# Substitutions in a nanobody against bacterial small ribosomal subunit protein bS20

Structures and outcomes alike are computed here: every effect on binding is a reasonable guess from a structure prediction model, not a measurement.

Target, small ribosomal subunit protein bS20: MPNIASAKKRTRQNEKRRLKNQAEKSAIRTQEKKLRALVAEKKLEEAQKAQVQLSSLVDKAAKRNLVHKNAASRKKARTAQLVKKASAPAAT

Starting nanobody and first reference (residues are counted sequentially along each chain): QVQLQESGGGLVQAGGSLRLSCAASGRTSSIEDMGWFRQAPGKEREFVATIFLYDGSTYYTDSVKGRFTISRDNAKNTVYLQMNSLKPDDTAVYYCAATEFGFWRDYEPSDFDYWGQGTQVTVSS

Structure prediction before any mutation:
């Protein structure tokens, strides 16, 4: 059973970890908003670059167990589809 | 703008069951997760369960696993929380929540964009 000093140190480490996790979540949310704004503005080259960056952030989060692997794969797939649909020519 | 409307709360004896519903309206097409939080008097709002609307994947806090089930209707406009084997410790205001940015392993209230008004669940011993 850890002594009081050890439990107090673990509490501080847990809070630092929580804040880091919230920052990473915020970074992902911000990048997805950027991607969707770029698609809406039809800046498709920039949107493609933003989607690659979003994928990287999501993969990093999945490796750190911040997000479930199936959810990470789904977010990557959905955002790639968003860019692909926005880049597709109109059907003839 | 998304609006969430909860129903199904009430008073129930320990060991009993309740089913909560949450109907979403407005611009719901961007919602990735819907879920439930609860807040007991004098405590912080805590995560209970979420469902990923596209594929129905579900996640629960440990204290409700095996007793609570989150589900959705076919139209993905309504989520349900079936609460079985209720305990006095489950007494709380239950809040429906929705987010455009979902499926974290540890959910906090700040992860959710839209909230319902809350519905009281009281479990008497």
């Amino acid at each position: 059973m850890p002594n009081i000093a050890s439990a107090k140190k673990r509490t501080r480490q847990n809070e630092k970890r929580r804040l880091k996790n919230q920052a990473e979540k915020s970074a992902i949310r911000t990048q997805e908003k950027k991607l969707r704004a770029l698609v809406a503005e039809k800046k498709l080259e920039e949107a493609q670059k933003a989607q690659v960056q979003l994928s990287s952030l999501v993969d990093k989060a999945a490796k750190r167990n911040l997000v479930h692997k199936n959810a990470a794969s789904r977010k990557k797939a959905r955002t790639a589809q968003l860019v692909k649909k926005a880049s597709a020519p109109a059907a003839t | 703008q998304v609006q969430l409307q909860e129903s199904g709360g009430g008073l129930v004896q320990a060991g009993g069951s309740l089913r909560l519903s949450c109907a979403a309206s407005g611009r719901t097409s961007s919602i990735e997760d819907m879920g439930w939080f609860r807040q007991a008097p004098g405590k912080e709002r805590e995560f209970v369960a979420t469902i990923f609307l596209y594929d129905g994947s579900t996640y629960y806090t440990d204290s409700v696993k095996g007793r609570f089930t989150i589900s959705r209707d076919n139209a993905k406009n309504t989520v349900y929380l079936q609460m079985n084997s209720l305990k006095p410790d489950d007494t709380a205001v239950y809040y429906c929540a929705a987010t455009e940015f979902g499926f974290w392993r540890d959910y906090e209230p700040s992860d959710f964009d839209y909230w319902g008004q809350g519905t009281q669940v009281t479990v008497s011993s």

## Trial 1: Asp106 to Glu

Is Asp106 to Glu, in CDR3, tolerated without loss of affinity?

Prediction: Yes, tolerated with affinity about unchanged; the reference stays. Asp106 makes a salt bridge with the target's Lys25, and its backbone hydrogen-bonds the same lysine. Glu106 keeps both. The likely reason is that glutamate carries the same negative charge on a side chain only slightly longer.

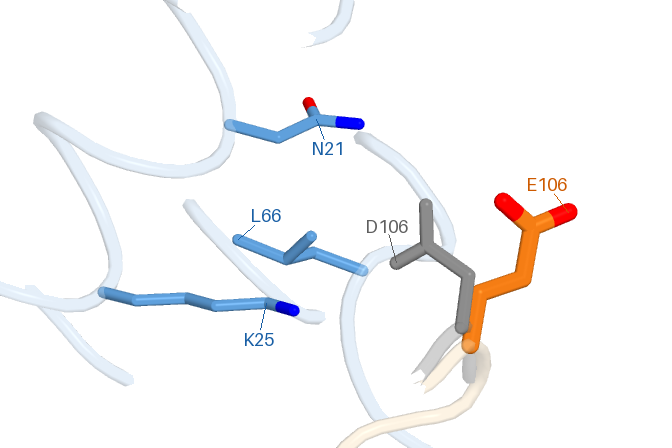
Asp106 to Glu, with the old side chain in gray, the new one in orange and target residues Asn21, Lys25 and Leu66 in blue. These views use one predicted model apiece and draw its polar contacts as dashes; the discussion ignores those that don't recur across predictions.

## Trial 2: Ser110 to Leu

Would the Ser110 to Leu variant hurt the binder's grip on the target?

Prediction: No, binding should hold about steady, and the reference stays. Ser110, in CDR3, hydrogen-bonds the target's Gln22; Leu110 only grazes it, since its side chain cannot hydrogen-bond. Elsewhere Tyr107 gains a hydrogen bond to the target's His68, while Asp106 loses its backbone bond to Lys25. Presumably the serine's bond contributes little here.

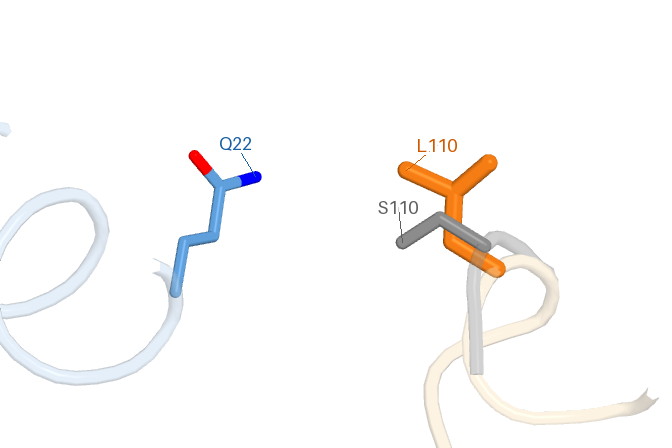
Ser110 to Leu beside the target's Gln22.

## Trial 3: Tyr54 to Thr with Ser110 to Thr

Does the pair Tyr54 to Thr and Ser110 to Thr make this a weaker binder of the target?

Prediction: No, binding is about unchanged, and the reference stays. In CDR2, Tyr54 lies against the target's Arg74 and Arg78, which the smaller Thr54 hardly reaches. In CDR3, Thr110 keeps the hydrogen bond to Gln22, as expected of another hydroxyl side chain. The two substitutions were tested only together, so their separate effects are unknown.

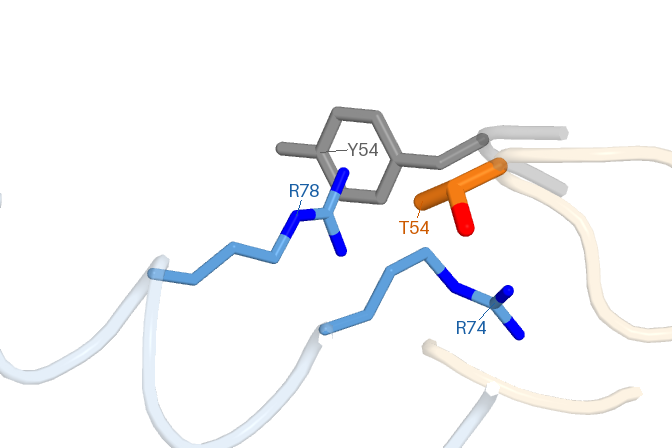
Tyr54 to Thr beside the target's Arg74 and Arg78.

## Trial 4: Arg105 to Tyr

Does Arg105 to Tyr, in CDR3, confer improved recognition of the target?

Prediction: Yes, recognition improves by a large margin, and this variant becomes the reference. Tyr105 keeps the arginine's packing against the target's Asn65, Leu66, Val67 and His68 and its backbone pairing with Leu66, and adds a hydrogen bond to His68. In CDR2, Phe52 and Asp55 also gain contacts with Asn70. A plausible reason is that a neutral aromatic ring suits this strongly basic target better than another positive charge.

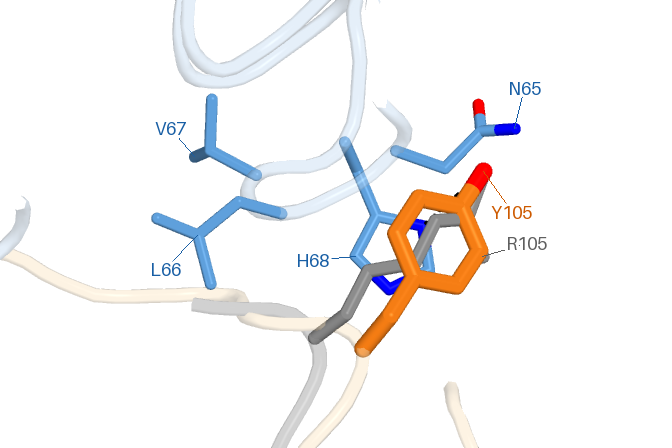
Arg105 to Tyr beside the target's Asn65, Leu66, Val67 and His68.

## Trial 5: Trp104 to Tyr with Asp106 to Gln

Is the pair Trp104 to Tyr and Asp106 to Gln, both in CDR3, tolerated without loss of affinity?

Prediction: Yes, tolerated with affinity about unchanged; the reference stays. The pose shifts. Tyr104 now covers Asn65 through His68 on the target, much as Tyr105 does in the reference. Gln106 only brushes Lys25, losing the aspartate's salt bridge there and its contacts with Asn21. Perhaps the gains at 104 offset the losses at 106, but the pair cannot be separated.

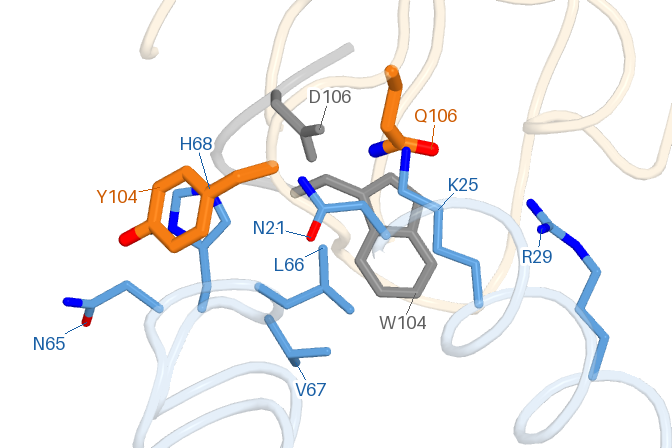
Trp104 to Tyr and Asp106 to Gln, with the target's Asn21, Lys25, Arg29, Asn65, Leu66, Val67 and His68.

## Trial 6: Phe103 to Ile

Would the Phe103 to Ile variant hurt the binder's grip on the target?

Prediction: Yes, it would weaken binding greatly; the reference stays. In CDR3, Phe103 packs against the target's His68, Asn70 and Ala71 and pairs backbone to backbone with His68. The model finds no reliable pose for the variant, so its contacts cannot be read. Isoleucine lacks an aromatic ring, which may be what this spot misses.

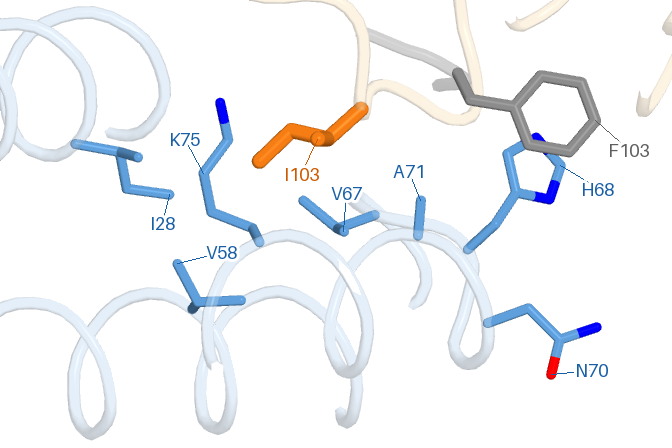
Phe103 to Ile, with the target's Ile28, Val58, Val67, His68, Asn70, Ala71 and Lys75.

## Trial 7: Tyr54 to Glu with Glu108 to Thr

Does the pair Tyr54 to Glu and Glu108 to Thr make this a weaker binder of the target?

Prediction: Yes, much weaker; the reference stays. Glu54, in CDR2, replaces the tyrosine's packing on the target's Arg74 with a salt bridge. Thr108, in CDR3, merely skims Arg18, where Glu108 packed. Contacts from Phe52, Asp55 and Ser57 to Asn70 also vanish. The new charge pairing apparently does not compensate, though neither substitution can be blamed alone.

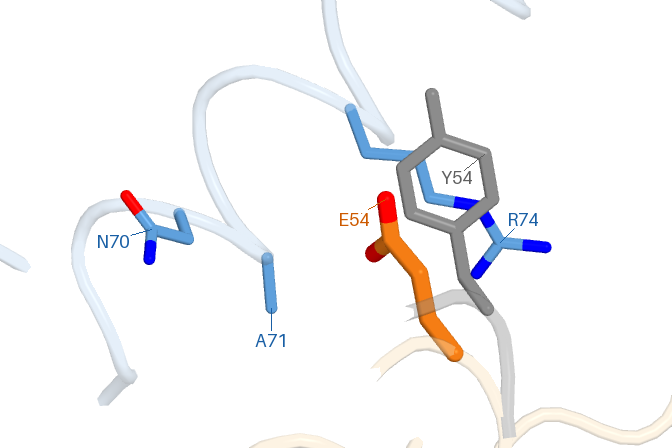
Tyr54 to Glu beside the target's Asn70, Ala71 and Arg74.

## Trial 8: Glu108 to Asp

Does Glu108 to Asp, in CDR3, confer improved recognition of the target?

Prediction: No, recognition worsens greatly, and the reference stays. Glu108 packs against the target's Arg18. Aspartate has the same charge but is shorter, so it may fall short of that arginine. This is only a guess: the variant has no trustworthy pose, and its contacts explain nothing.

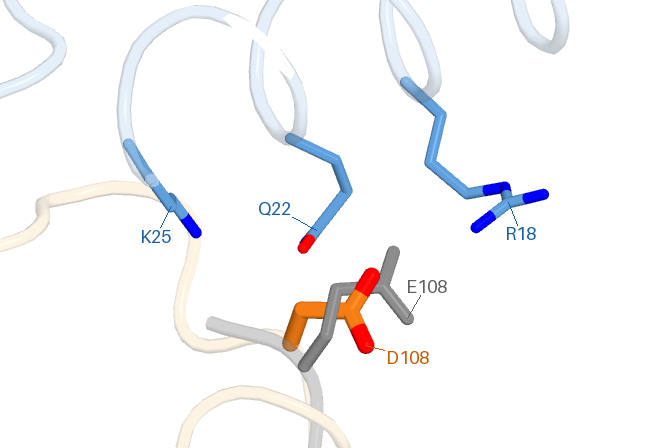
Glu108 to Asp beside the target's Arg18, Gln22 and Lys25.

## Trial 9: Asp106 to Met

Is Asp106 to Met tolerated without loss of affinity?

Prediction: No, much affinity is lost; the reference stays. Met106 keeps the backbone hydrogen bond to the target's Lys25 but loses the salt bridge there and the contacts with Asn21. The pose shifts, and the CDR2 contacts with Asn70 disappear. Methionine's uncharged, nonpolar side chain probably suits this polar spot poorly. Lost charge alone is not a full explanation, since Gln106 was tolerated alongside Tyr104.

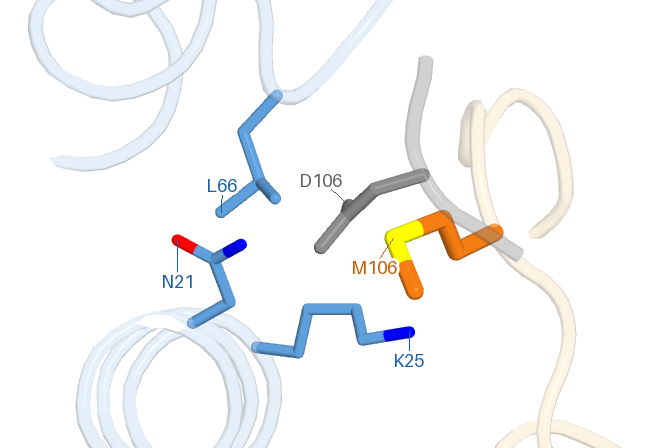
Asp106 to Met beside the target's Asn21, Lys25 and Leu66.

## Trial 10: Glu32 to Trp

Would the Glu32 to Trp variant hurt the binder's grip on the target?

Prediction: Yes, it would weaken binding greatly; the reference stays. The binder's Glu32, in CDR1, forms a salt bridge with the target's Arg78. Tryptophan is bulky and has no negative charge to offer that arginine, a likely reason for the loss. The variant's own pose is too uncertain to interpret.

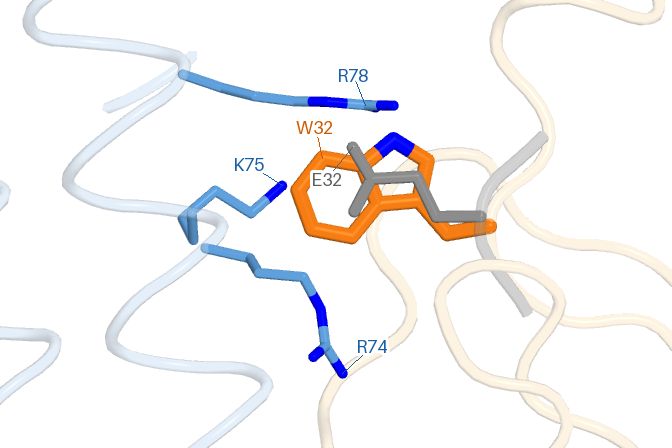
Glu32 to Trp beside the target's Arg74, Lys75 and Arg78.

## Trial 11: Gly102 to Asp

Does Gly102 to Asp, in CDR3, make this a weaker binder of the target?

Prediction: Yes, much weaker; the reference stays. Gly102 sits lightly near the target's Val67 and Ala71, whereas Asp102 packs on Ala71. Asp113 gains a salt bridge with Arg29, yet Tyr59 loses His68, and Ser57 and Phe103 lose Asn70. Adding a side chain where glycine has none may crowd the neighboring contacts.

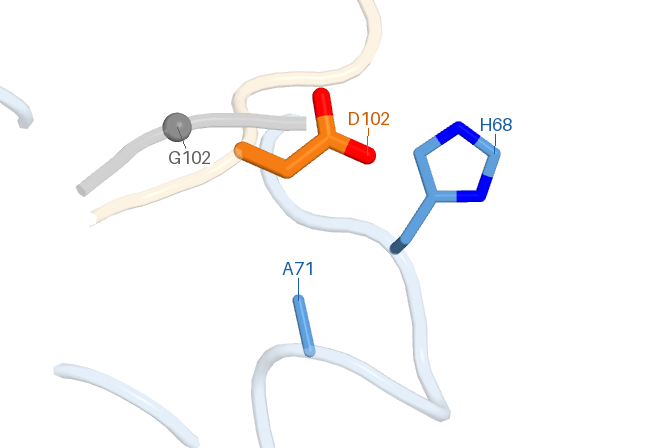
Gly102 to Asp beside the target's His68 and Ala71.

## Trial 12: Tyr54 to Val with Ser57 to Thr

Does the CDR2 pair Tyr54 to Val and Ser57 to Thr confer improved recognition of the target?

Prediction: No, recognition worsens greatly, and the reference stays. Val54 gives up the packing on the target's Arg74, and Thr57 loses the serine's hydrogen bond to Asn70. Phe52 and Asp55 lose Asn70 too. Valine offers less surface than tyrosine, which may contribute, but Thr54 was tolerated in the starting design, so the cause remains open.

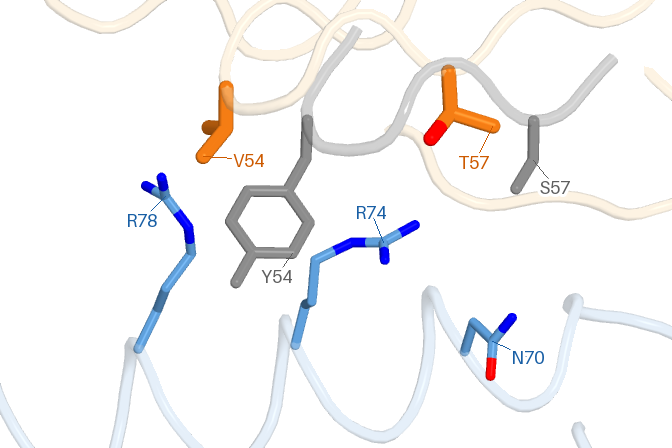
Tyr54 to Val and Ser57 to Thr, with the target's Asn70, Arg74 and Arg78.

## Trial 13: Phe103 to Trp with Trp104 to Glu

Is the CDR3 pair Phe103 to Trp and Trp104 to Glu tolerated without loss of affinity?

Prediction: Yes, and affinity even improves, so this variant, which retains Tyr105, becomes the reference. The pose shifts. Trp103 packs on the target's Lys25, Ile28, Arg29 and Val67, taking over part of Trp104's former place. Glu104 lies along Asn65 through His68 and pairs by backbone with Leu66. The broad aromatic surface of Trp103 may help, but the two substitutions share the credit.

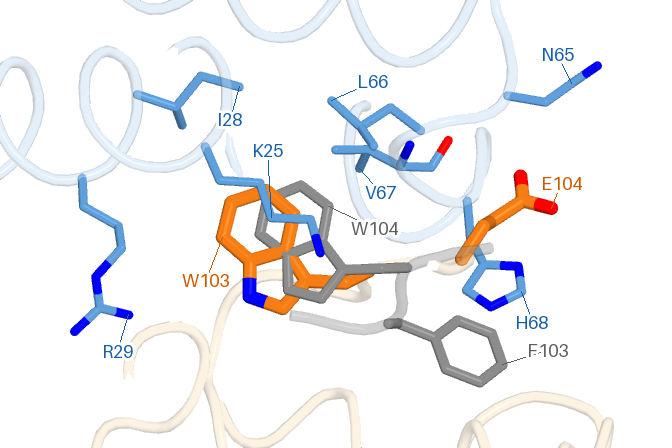
Phe103 to Trp and Trp104 to Glu, with the target's Lys25, Ile28, Arg29, Asn65, Leu66, Val67 and His68.

## Trial 14: Glu32 to Trp in the new reference

Would the Glu32 to Trp variant now hurt the binder's grip on the target?

Prediction: Yes, it would again weaken binding greatly; the reference stays. In the shifted pose, the binder's Glu32 bridges the target's Arg74 and Arg78 and packs on Ala71. Tryptophan cannot supply the negative charge, the probable reason here as before. Once more, no dependable pose emerges for the variant.

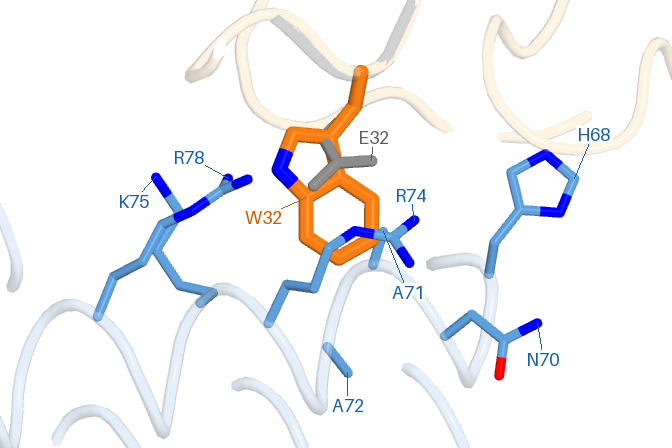
Glu32 to Trp, the variant laid onto the earlier design's pose, with the target's His68, Asn70, Ala71, Ala72, Arg74, Lys75 and Arg78.

## Trial 15: Asp106 to Trp with Ser110 to Gln

Does the CDR3 pair Asp106 to Trp and Ser110 to Gln make this a weaker binder of the target?

Prediction: Yes, much weaker; the reference stays. Asp106 packs on the target's Arg18 and hydrogen-bonds Asn21. Trp106 instead covers Lys25, Ile28, Leu66 and Val67, largely the patch Trp103 holds in the reference. Gln110 loses the serine's bond to Gln22. The pose shifts, perhaps because the bulky new ring competes for that patch; the pair remains unseparated.

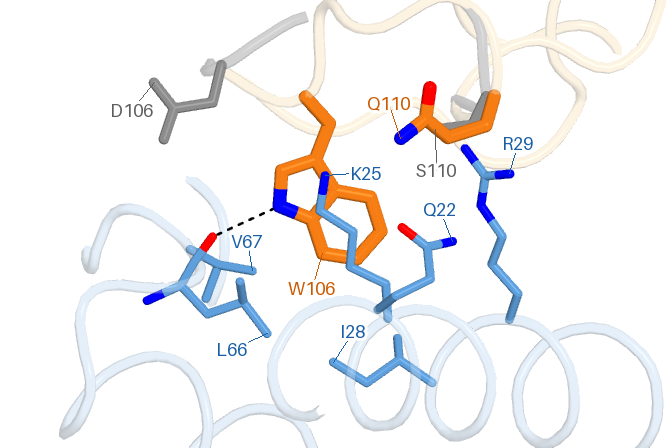
Asp106 to Trp and Ser110 to Gln, the old binder laid onto the new pose, with the target's Gln22, Lys25, Ile28, Arg29, Leu66 and Val67.

## Trial 16: Ser30 to Arg with Asp111 to Asn

Does the pair Ser30 to Arg and Asp111 to Asn confer improved recognition of the target?

Prediction: No, recognition worsens greatly, and the reference stays. Arg30, in CDR1, lands against the target's Arg36, like charge near like. Asn111, in CDR3, still packs on Lys25 but loses the aspartate's salt bridge. Both substitutions make the binder more positive against a basic target, a likely reason, though their shares are unknown.

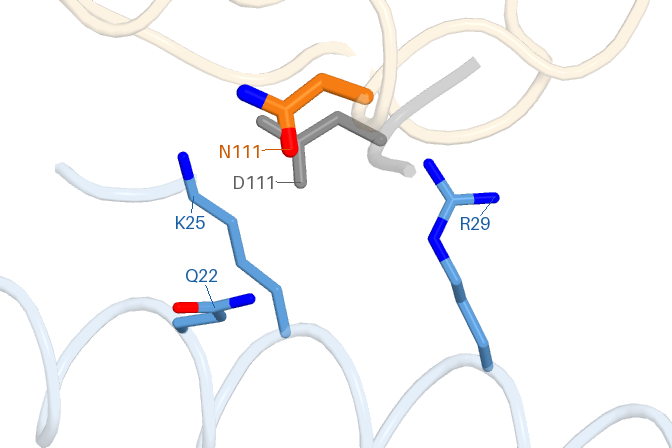
Asp111 to Asn beside the target's Gln22, Lys25 and Arg29.

## Trial 17: Tyr105 to Trp with Tyr107 to Lys

Is the CDR3 pair Tyr105 to Trp and Tyr107 to Lys tolerated without loss of affinity?

Prediction: No, much affinity is lost; the reference stays. Tyr105 hydrogen-bonds the target's Arg64 and packs on Asn65 and Leu66. Trp105 moves to Lys25, Ile28, Leu66 and Val67, and the pose shifts. Lys107 touches nothing on the target, where Tyr107 only grazed Lys25. The larger ring may not fit the tyrosine's place, but the added lysine could matter too.

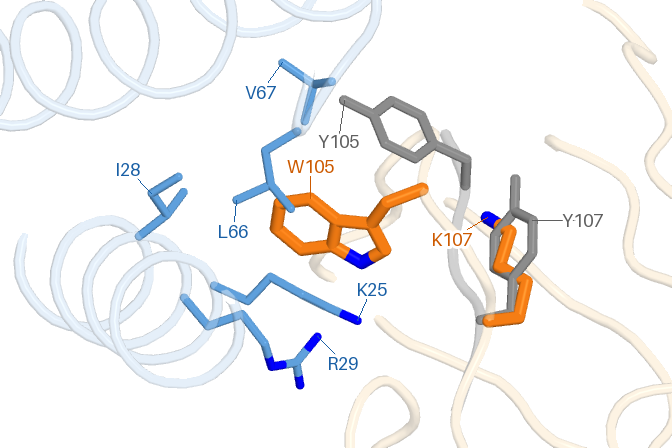
Tyr105 to Trp and Tyr107 to Lys, the old binder laid onto the new pose, with the target's Lys25, Ile28, Arg29, Leu66 and Val67.

## The overall best design

Which design is predicted to bind best? It is the Trial 13 variant, carrying Trp103, Glu104 and Tyr105, and it is predicted to be far better than the starting nanobody.

Final nanobody: QVQLQESGGGLVQAGGSLRLSCAASGRTSSIEDMGWFRQAPGKEREFVATIFLYDGSTYYTDSVKGRFTISRDNAKNTVYLQMNSLKPDDTAVYYCAATEFGWEYDYEPSDFDYWGQGTQVTVSS

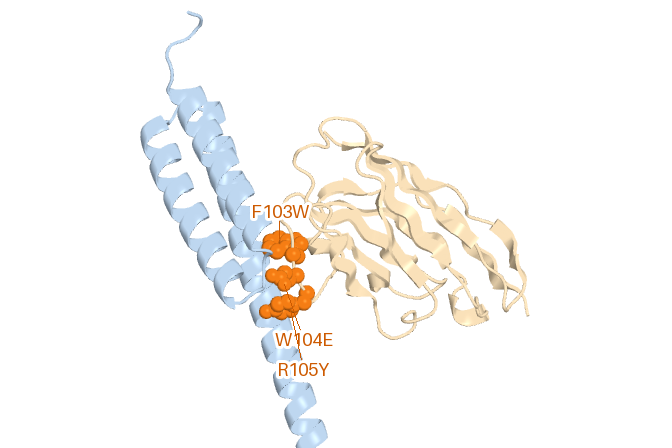
The whole final complex, target pale blue and binder pale orange, with the side chains that differ from the start as orange spheres.

## What does this target want from a binder?

The predictions favor a CDR3 that lays aromatic and acidic side chains along the target's helices and the loop from Asn65 to His68. Position 105 favors tyrosine over arginine, the clearest single gain. Position 103 favors an aromatic residue: phenylalanine serves, isoleucine does not, and tryptophan does well paired with Glu104.

Acidic residues suit the basic surface. Glu32 is favored over tryptophan in both references, near Arg74 and Arg78. Glu108 appears sensitive even to shortening. At 106, aspartate or glutamate is the safe choice; methionine is disfavored, and glutamine was tolerated only alongside Tyr104. Asp111 pairs with Lys25, but its loss was tested only together with Arg30.

Position 102 favors glycine over aspartate. Position 54 is less certain: tyrosine packs on Arg74, threonine passed in the starting design, and glutamate and valine failed only in pairs. Position 110 looks forgiving, since leucine and threonine both held steady there in the starting design.

What to avoid, on these predictions, is added positive charge facing the target's arginines and lysines, extra bulk at 102, and a large ring at 106 or 105 that might disturb the pose, though those ring substitutions were each tested with a partner.